Student: The target is argininosuccinate lyase from Paracoccaceae.

Target sequence: MIGRSAFTVVALAAMTLPALADDVTFTLSNMSSADLTEFYASPVGNDNWEENILGGGVLSAGASGEVTINGAQGCDYDLRMVFADGDVVEDSSNICDTATYTIQ

Starting binder: SKEEEIMILIEKSINVLEDVIENEEEENEDNHKGLIVLKKMKKRILEGMFREDQFERLFNVVKEFVEGADEELEELVEEAIEILA

Predicted starting complex, target first:
């Protein structure tokens, strides 16, 4: 079909959008004084937390571990951290730009 | 305090956005997502979890979700970003 618009150059700028990452991996470093018993990550704008990424394990105070978020929906994620002493911390982060997420 | 100013802007933004959503002819998923983020920020302040850098990021997420939804809403979100910057 021949376009009727006189040289409306369709903007090619849409090709600059980052691809949605299939999986995102980062290091979770617990530099706090309490053991981390639950860790959740969900896209910002979602109403519910996904599964506990630690899966019943514990990330001890001072320890680090690798976290993989499969099928990431963009880069902006809410994080929920539940500690053995009952403290709960929530944060929001760009998981695509984060090599290490440090809990203090 | 900044925390008090930000809470006021969050509550005003929630009120405006809820009204926008109620008057929509068709569901707008982005407006609903924006409302979810605003309510999370309110909950975090009530739980003693106010952080300027986190809230600036979240307001920028709201700004993207609610782009074009309502001029007053966009001004409120921009004001919050300026306070937090």
């Amino acid at each position: 079909m021949i376009g009727r618009s006189a040289f409306t150059v369709v903007a090619l700028a849409a090709m600059t959008l980052p691809a949605l990452a299939d999986d995102v991996t980062f290091t979770l470093s617990n530099m706090s004084s309490a053991d981390l018993t639950e860790f959740y990550a969900s896209p910002v704008g979602n109403d519910n937390w996904e599964e506990n990424i630690l899966g019943g394990g514990v990330l001890s105070a001072g320890a680090s571990g690798e976290v993989t978020i499969n099928g990431a929906q963009g880069c902006d994620y809410d994080l929920r951290m539940v500690f053995a002493d009952g403290d709960v911390v929530e944060d929001s982060s760009n998981i695509c730009d984060t090599a290490t997420y440090t809990i203090q | 305090s900044k925390e008090e100013e930000i809470m006021i802007l969050i509550e005003k933004s929630i009120n405006v956005l809820e009204d926008v959503i109620e008057n929509e002819e068709e569901e707008n998923e982005d407006n609903h997502k924006g409302l979810i983020v605003l309510k999370k920020m309110k909950k975090r302040i009530l739980e003693g979890m106010f952080r300027e850098d986190q809230f600036e990021r979240l307001f920028n997420v709201v700004k993207e979700f609610v782009e074009g939804a309502d001029e007053e809403l966009e001004e409120l979100v921009e004001e919050a970003i300026e306070i937090l910057a």

Every structure here, like every gain, loss or tie in binding, is a computational estimate rather than a measurement.

How would you characterise the predicted outcome of the binder swap Q54R?

Tutor: Impaired binding is predicted. Neither the starting design nor this variant settles into a reliable position on the target, so no contacts can explain the drop. The starting design remains the best design so far.

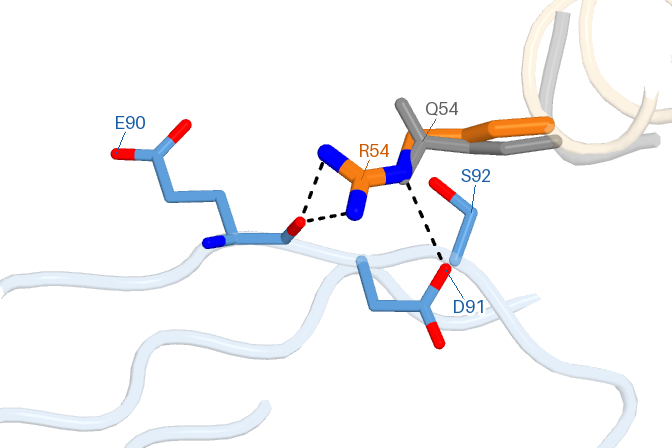
Q54R with target residues E90, D91 and S92, showing the old side chain in gray, the new one in orange and the target's residues in blue. Here and below, any dashes link polar atoms that lie close in one sampled model; a bond that most other predictions lack is treated as absent in the text.

Student: True or false: I36Q would cost the binder some of its predicted binding.

Tutor: True, modelled binding is lost. A hydrophobic side chain on the binder's second helix becomes a polar amide, but with neither version placed convincingly on the target, the cause is unclear.

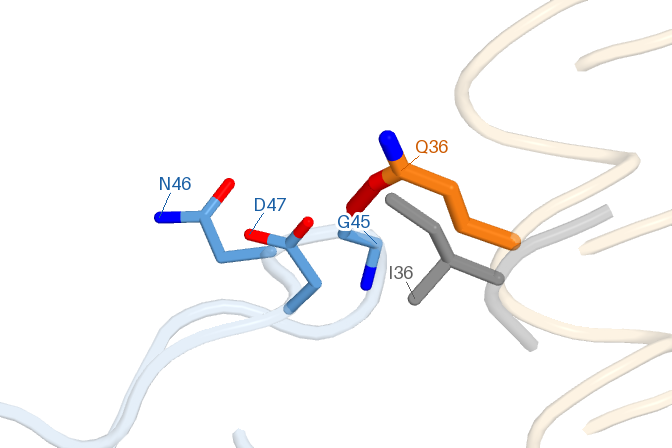
I36Q with target residues G45, N46 and D47.

Student: I need a binder at least as good as the best design so far. Is Q54V expected to clear that bar?

Tutor: Yes, and to surpass it. The binder now has a credible placement, in which V54, on its third helix, grazes the target's D91 and S92. Such light contact hardly explains the gain, though a compact, nonpolar side chain may fit there more easily than glutamine or arginine. Q54V is carried forward.

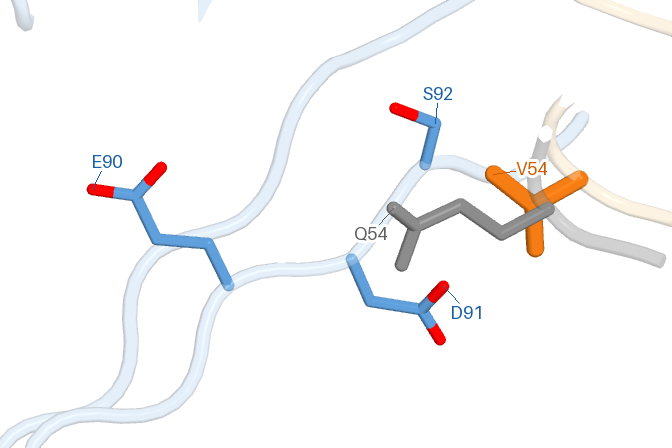
Q54V with target residues E90, D91 and S92.

Student: Characterise the computed outcome of L58E.

Tutor: Severely impaired binding is predicted. The binder's L58, on the third helix, rests against the target's V44 and S92, and with glutamate there the placement becomes uncertain. Burying a negative charge against a valine, on an already acidic surface, is probably costly.

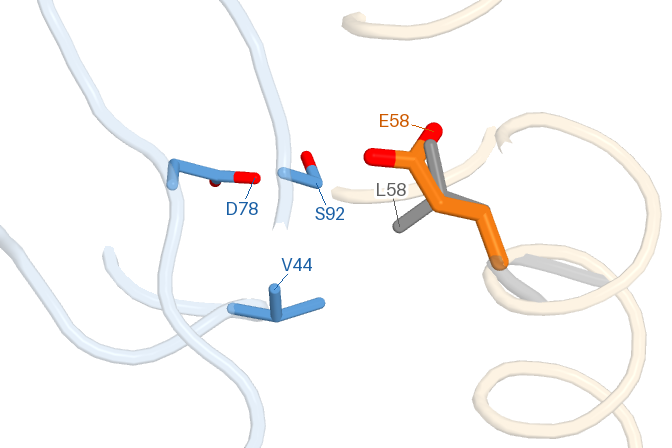
L58E, laid onto the earlier design's pose, with target residues V44, D78 and S92.

Student: True or false: L58V would weaken the modelled binding.

Tutor: True, it weakens in the model, and again the binder has no dependable placement. Valine is still hydrophobic but is shorter than leucine, so it may fail to reach the target's V44 and S92.

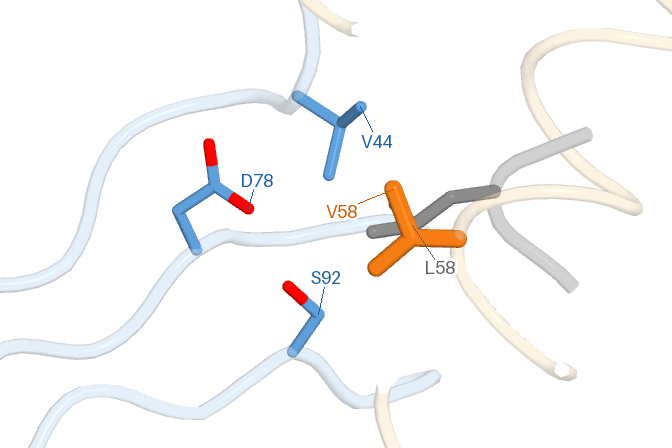
L58V with target residues V44, D78 and S92.

Student: Is the K33Q variant predicted to be at least as good as the best design so far?

Tutor: Yes, it roughly matches it. Either side chain, on the binder's second helix, lies against the target's G45. Elsewhere, binder K40 gains a hydrogen bond to the backbone of target V44, and binder R44 a salt bridge to target E90, while binder V61 loses its contact with target V44. These changes may offset each other, and K33 stays.

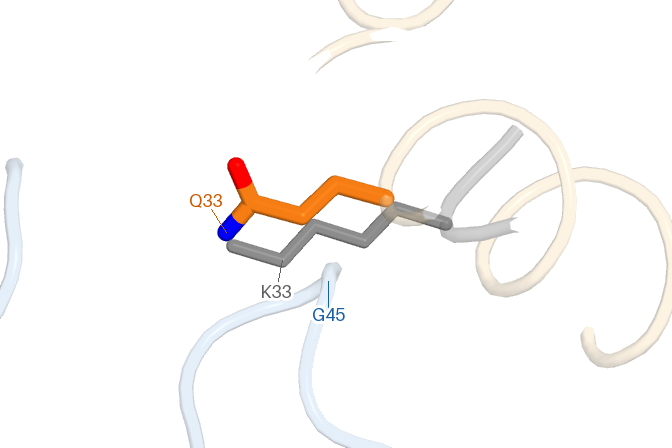
K33Q with target residue G45.

Student: What is the expected binding outcome of K40R?

Tutor: Improved binding is expected. The binder's K40, on the second helix, forms a salt bridge with the target's D78 and a hydrogen bond to its backbone at N46. Arginine keeps both and also reaches the backbone of target D47. Its broad guanidinium group can serve several acceptors at once, which plausibly explains the gain. K40R joins Q54V in the best design so far.

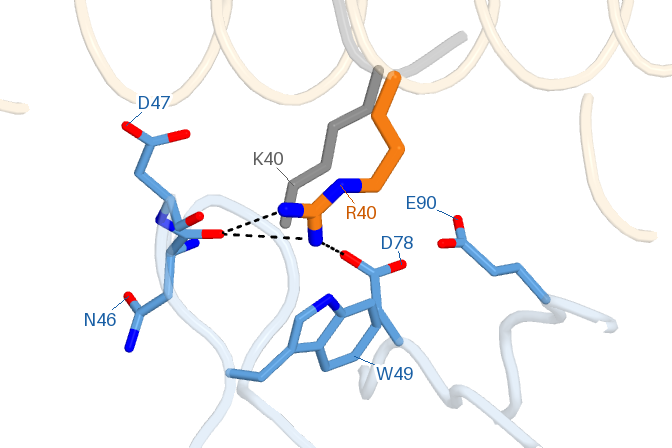
K40R with target residues N46, D47, W49, D78 and E90.

Student: True or false: R44F would cost some predicted binding.

Tutor: True, and the computed loss is large. From the second helix, the binder's R44 forms salt bridges with the target's D78 and E90, leans on its D91, and hydrogen bonds to that residue's backbone and to target S92. Phenylalanine offers neither charge nor side-chain hydrogen bonds, which is likely why the variant finds no clear position.

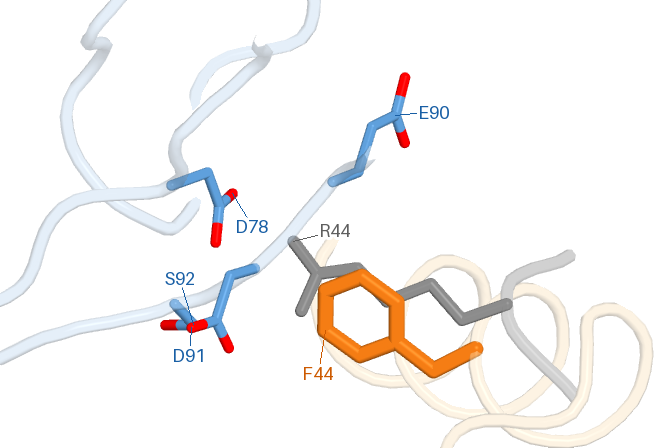
R44F with target residues D78, E90, D91 and S92.

Student: Does V54I measure up to the best design so far in the predictions?

Tutor: No, it falls short. Isoleucine brushes the target's D91 and S92 just as valine does, but binder R44 stops packing against target D91, and binder L58 comes away from target S92. The extra carbon may nudge those neighbours out of place.

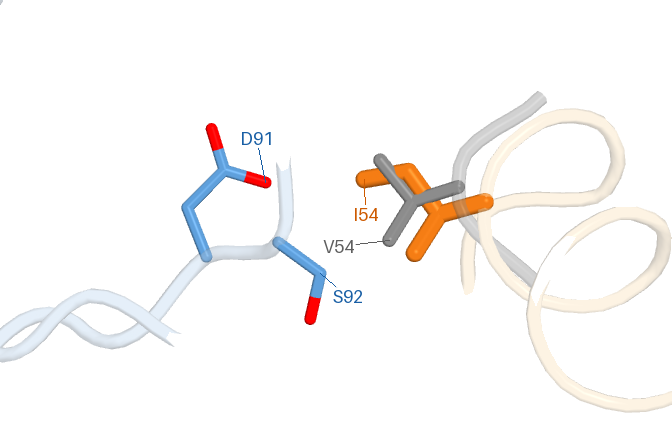
V54I with target residues D91 and S92.

Student: Characterise the modelled effect of F65I.

Tutor: Impaired binding, in the model. The binder's F65, on the third helix, skims the target's V44 and G45, whereas isoleucine makes no lasting contact. Binder R44 also loses its packing against target D91. Even a light touch from the ring seems useful.

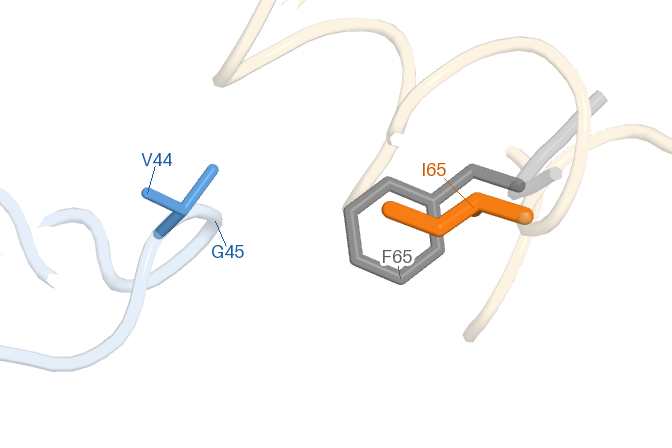
F65I with target residues V44 and G45.

Student: True or false: R44A would reduce the expected binding.

Tutor: True, predicted binding falls sharply. Alanine removes the salt bridges to target D78 and E90 and the hydrogen bonds to target D91 and S92, and no reliable placement remains. Since a small replacement fails as a bulky one does, the missing arginine chemistry is a likelier cause than crowding.

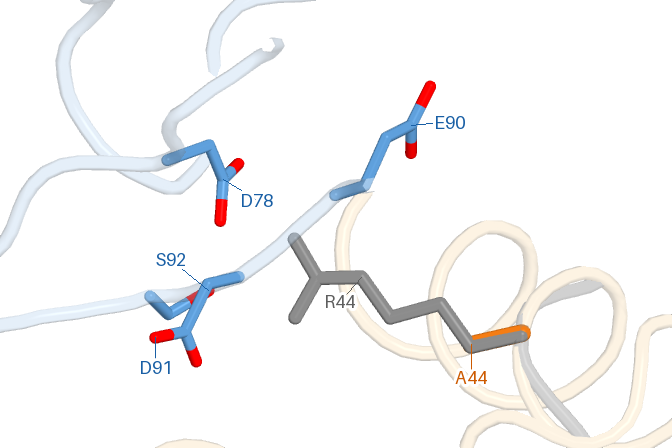
R44A, laid onto the earlier design's pose, with target residues D78, E90, D91 and S92.

Student: With the best design so far as the bar, is K33N predicted to clear it?

Tutor: No, it falls far short. Lysine lies against the target's G45, but with asparagine the binder's position is unresolved. Uncharged glutamine is tolerated here, so length may matter more than charge, although so modest a contact doesn't fully explain so large a drop.

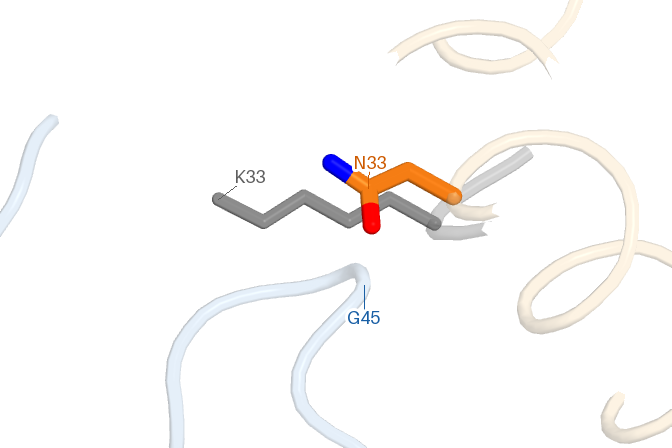
K33N with target residue G45.

Student: What binding outcome is computed for F65L?

Tutor: Weaker binding is computed. Like isoleucine, leucine fails to keep the ring's glancing contact with the target's V44 and G45. Being hydrophobic appears insufficient here without phenylalanine's reach or flat shape.

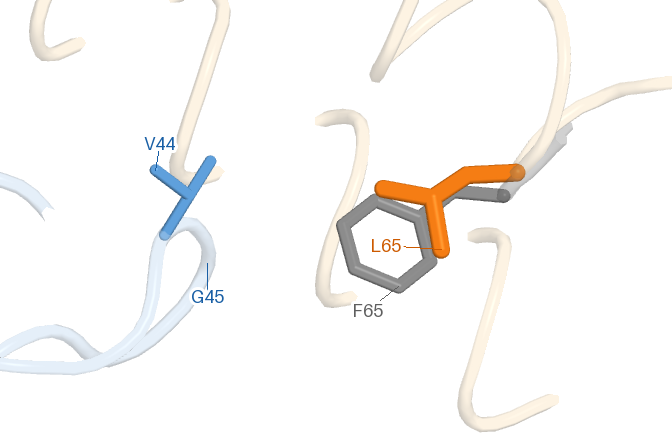
F65L with target residues V44 and G45.

Student: True or false: R40T would give up some modelled binding.

Tutor: True, a loss is predicted. Threonine only just reaches the target's D78, losing the salt bridge and the hydrogen bonds to the target backbone at N46 and D47. The binder's E47 also ends up near the target's E90, where the negative charges may repel. Position 40 seems to need a long, positive side chain.

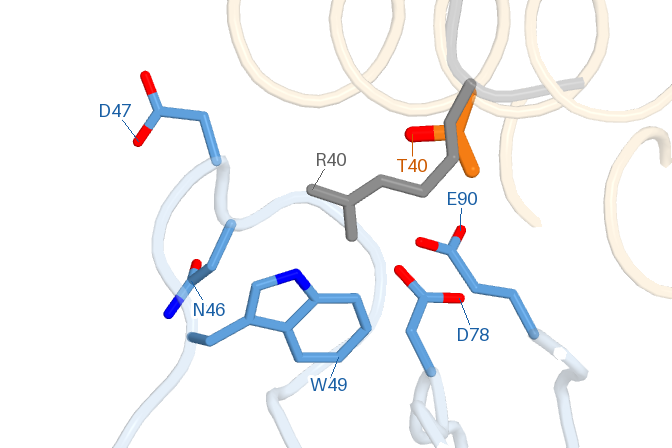
R40T with target residues N46, D47, W49, D78 and E90.

Student: Is M49Y expected to do at least as well as the best design so far?

Tutor: Yes, it comes out about level. The binder's M49, in a loop, rests on the target's V89 and E90. Tyrosine holds no persistent contact, and the salt bridge from binder R51 to target D91 also goes. The contacts don't explain why this costs so little. With no gain, M49 stays.

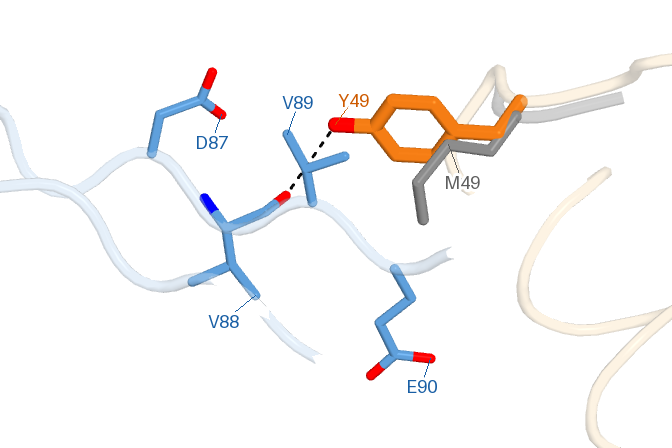
M49Y with target residues D87, V88, V89 and E90.

Student: Characterise the predicted outcome of V54N.

Tutor: Impaired binding is predicted. Where valine only grazes the target, asparagine hydrogen bonds to target D91 and the backbone of target S92. Polar groups must shed water to pair up, so these new bonds may not repay their cost.

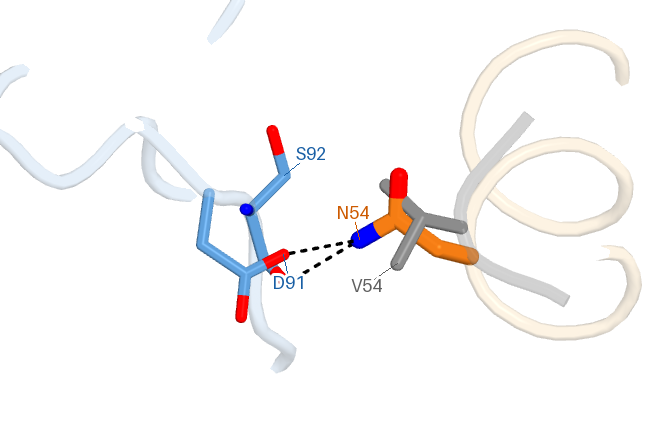
V54N with target residues D91 and S92.

Student: True or false: L58T would lower the computed binding.

Tutor: True, and the modelled drop is steep. Leucine's packing against the target's V44 and S92 gives way to an uncertain placement. Threonine is about valine's size but polar, and it costs more, suggesting that this position needs both reach and hydrophobicity.

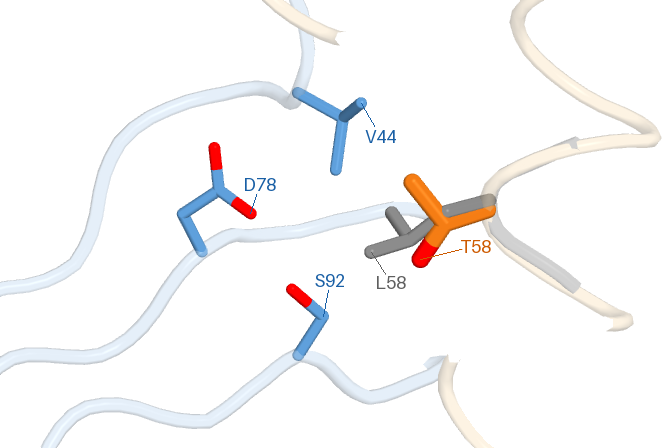
L58T, laid onto the earlier design's pose, with target residues V44, D78 and S92.

Student: Does V37A reach the standard of the best design so far in the predictions?

Tutor: Yes, and surpasses it. The binder's V37, on the second helix, presses against the target's V44, while alanine just skims target V44 and G45. Binder R40 gains a hydrogen bond to target S42 and packing against target W49, so the smaller residue may let the helix settle more favorably. That apparently outweighs binder R44 losing its packing on target D91 and binder E47 approaching target E90. V37A is kept.

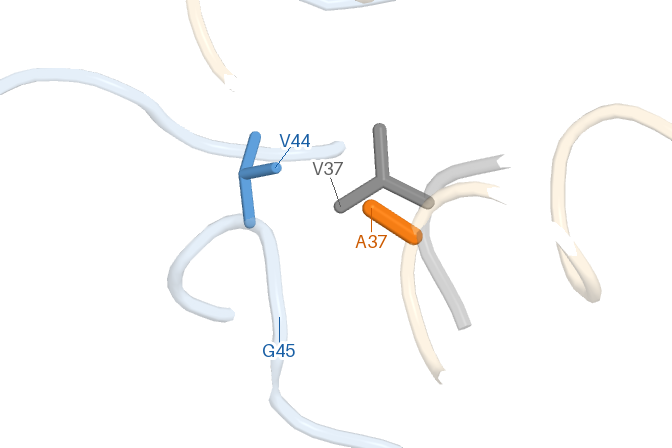
V37A with target residues V44 and G45.

Student: Which design comes out best overall?

Tutor: The one carrying V37A/K40R/Q54V. It is predicted to bind far better than the starting design, with a well-defined modelled interface.

Final binder: SKEEEIMILIEKSINVLEDVIENEEEENEDNHKGLIALKRMKKRILEGMFREDVFERLFNVVKEFVEGADEELEELVEEAIEILA

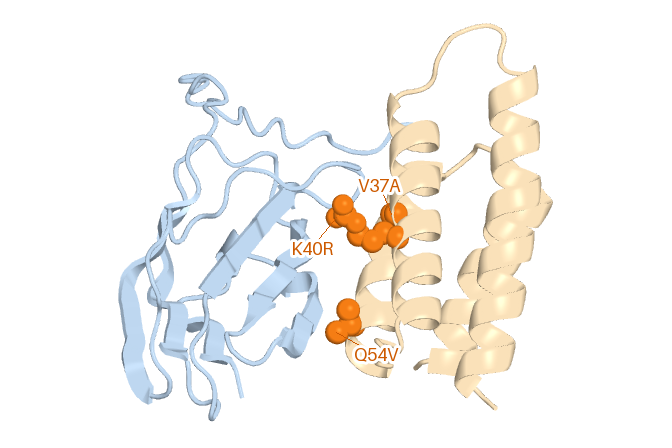
The whole final complex, with the target in pale blue, the binder in pale orange and the side chains that differ from the start as orange spheres.

Student: So what does this target want from a binder?

Tutor: The predictions favor arginines facing its acidic strands. Binder R44 bridges target D78 and E90, while binder R40 pairs with target D78 and reaches the target's S42, W49 and N46 backbone.

They also favor hydrophobic cover for target V44, supplied by the binder's L58, V61 and F65. Leucine at 58 and phenylalanine at 65 beat every replacement tried. Small nonpolar residues do best at binder positions 37 and 54, alanine and valine respectively, and position 33 prefers the length of lysine or glutamine beside target G45.

The predictions argue against removing either arginine, putting a shorter or polar residue at 58, shortening 33, dropping the ring at 65, or making 54 larger or polar, even when that adds hydrogen bonds.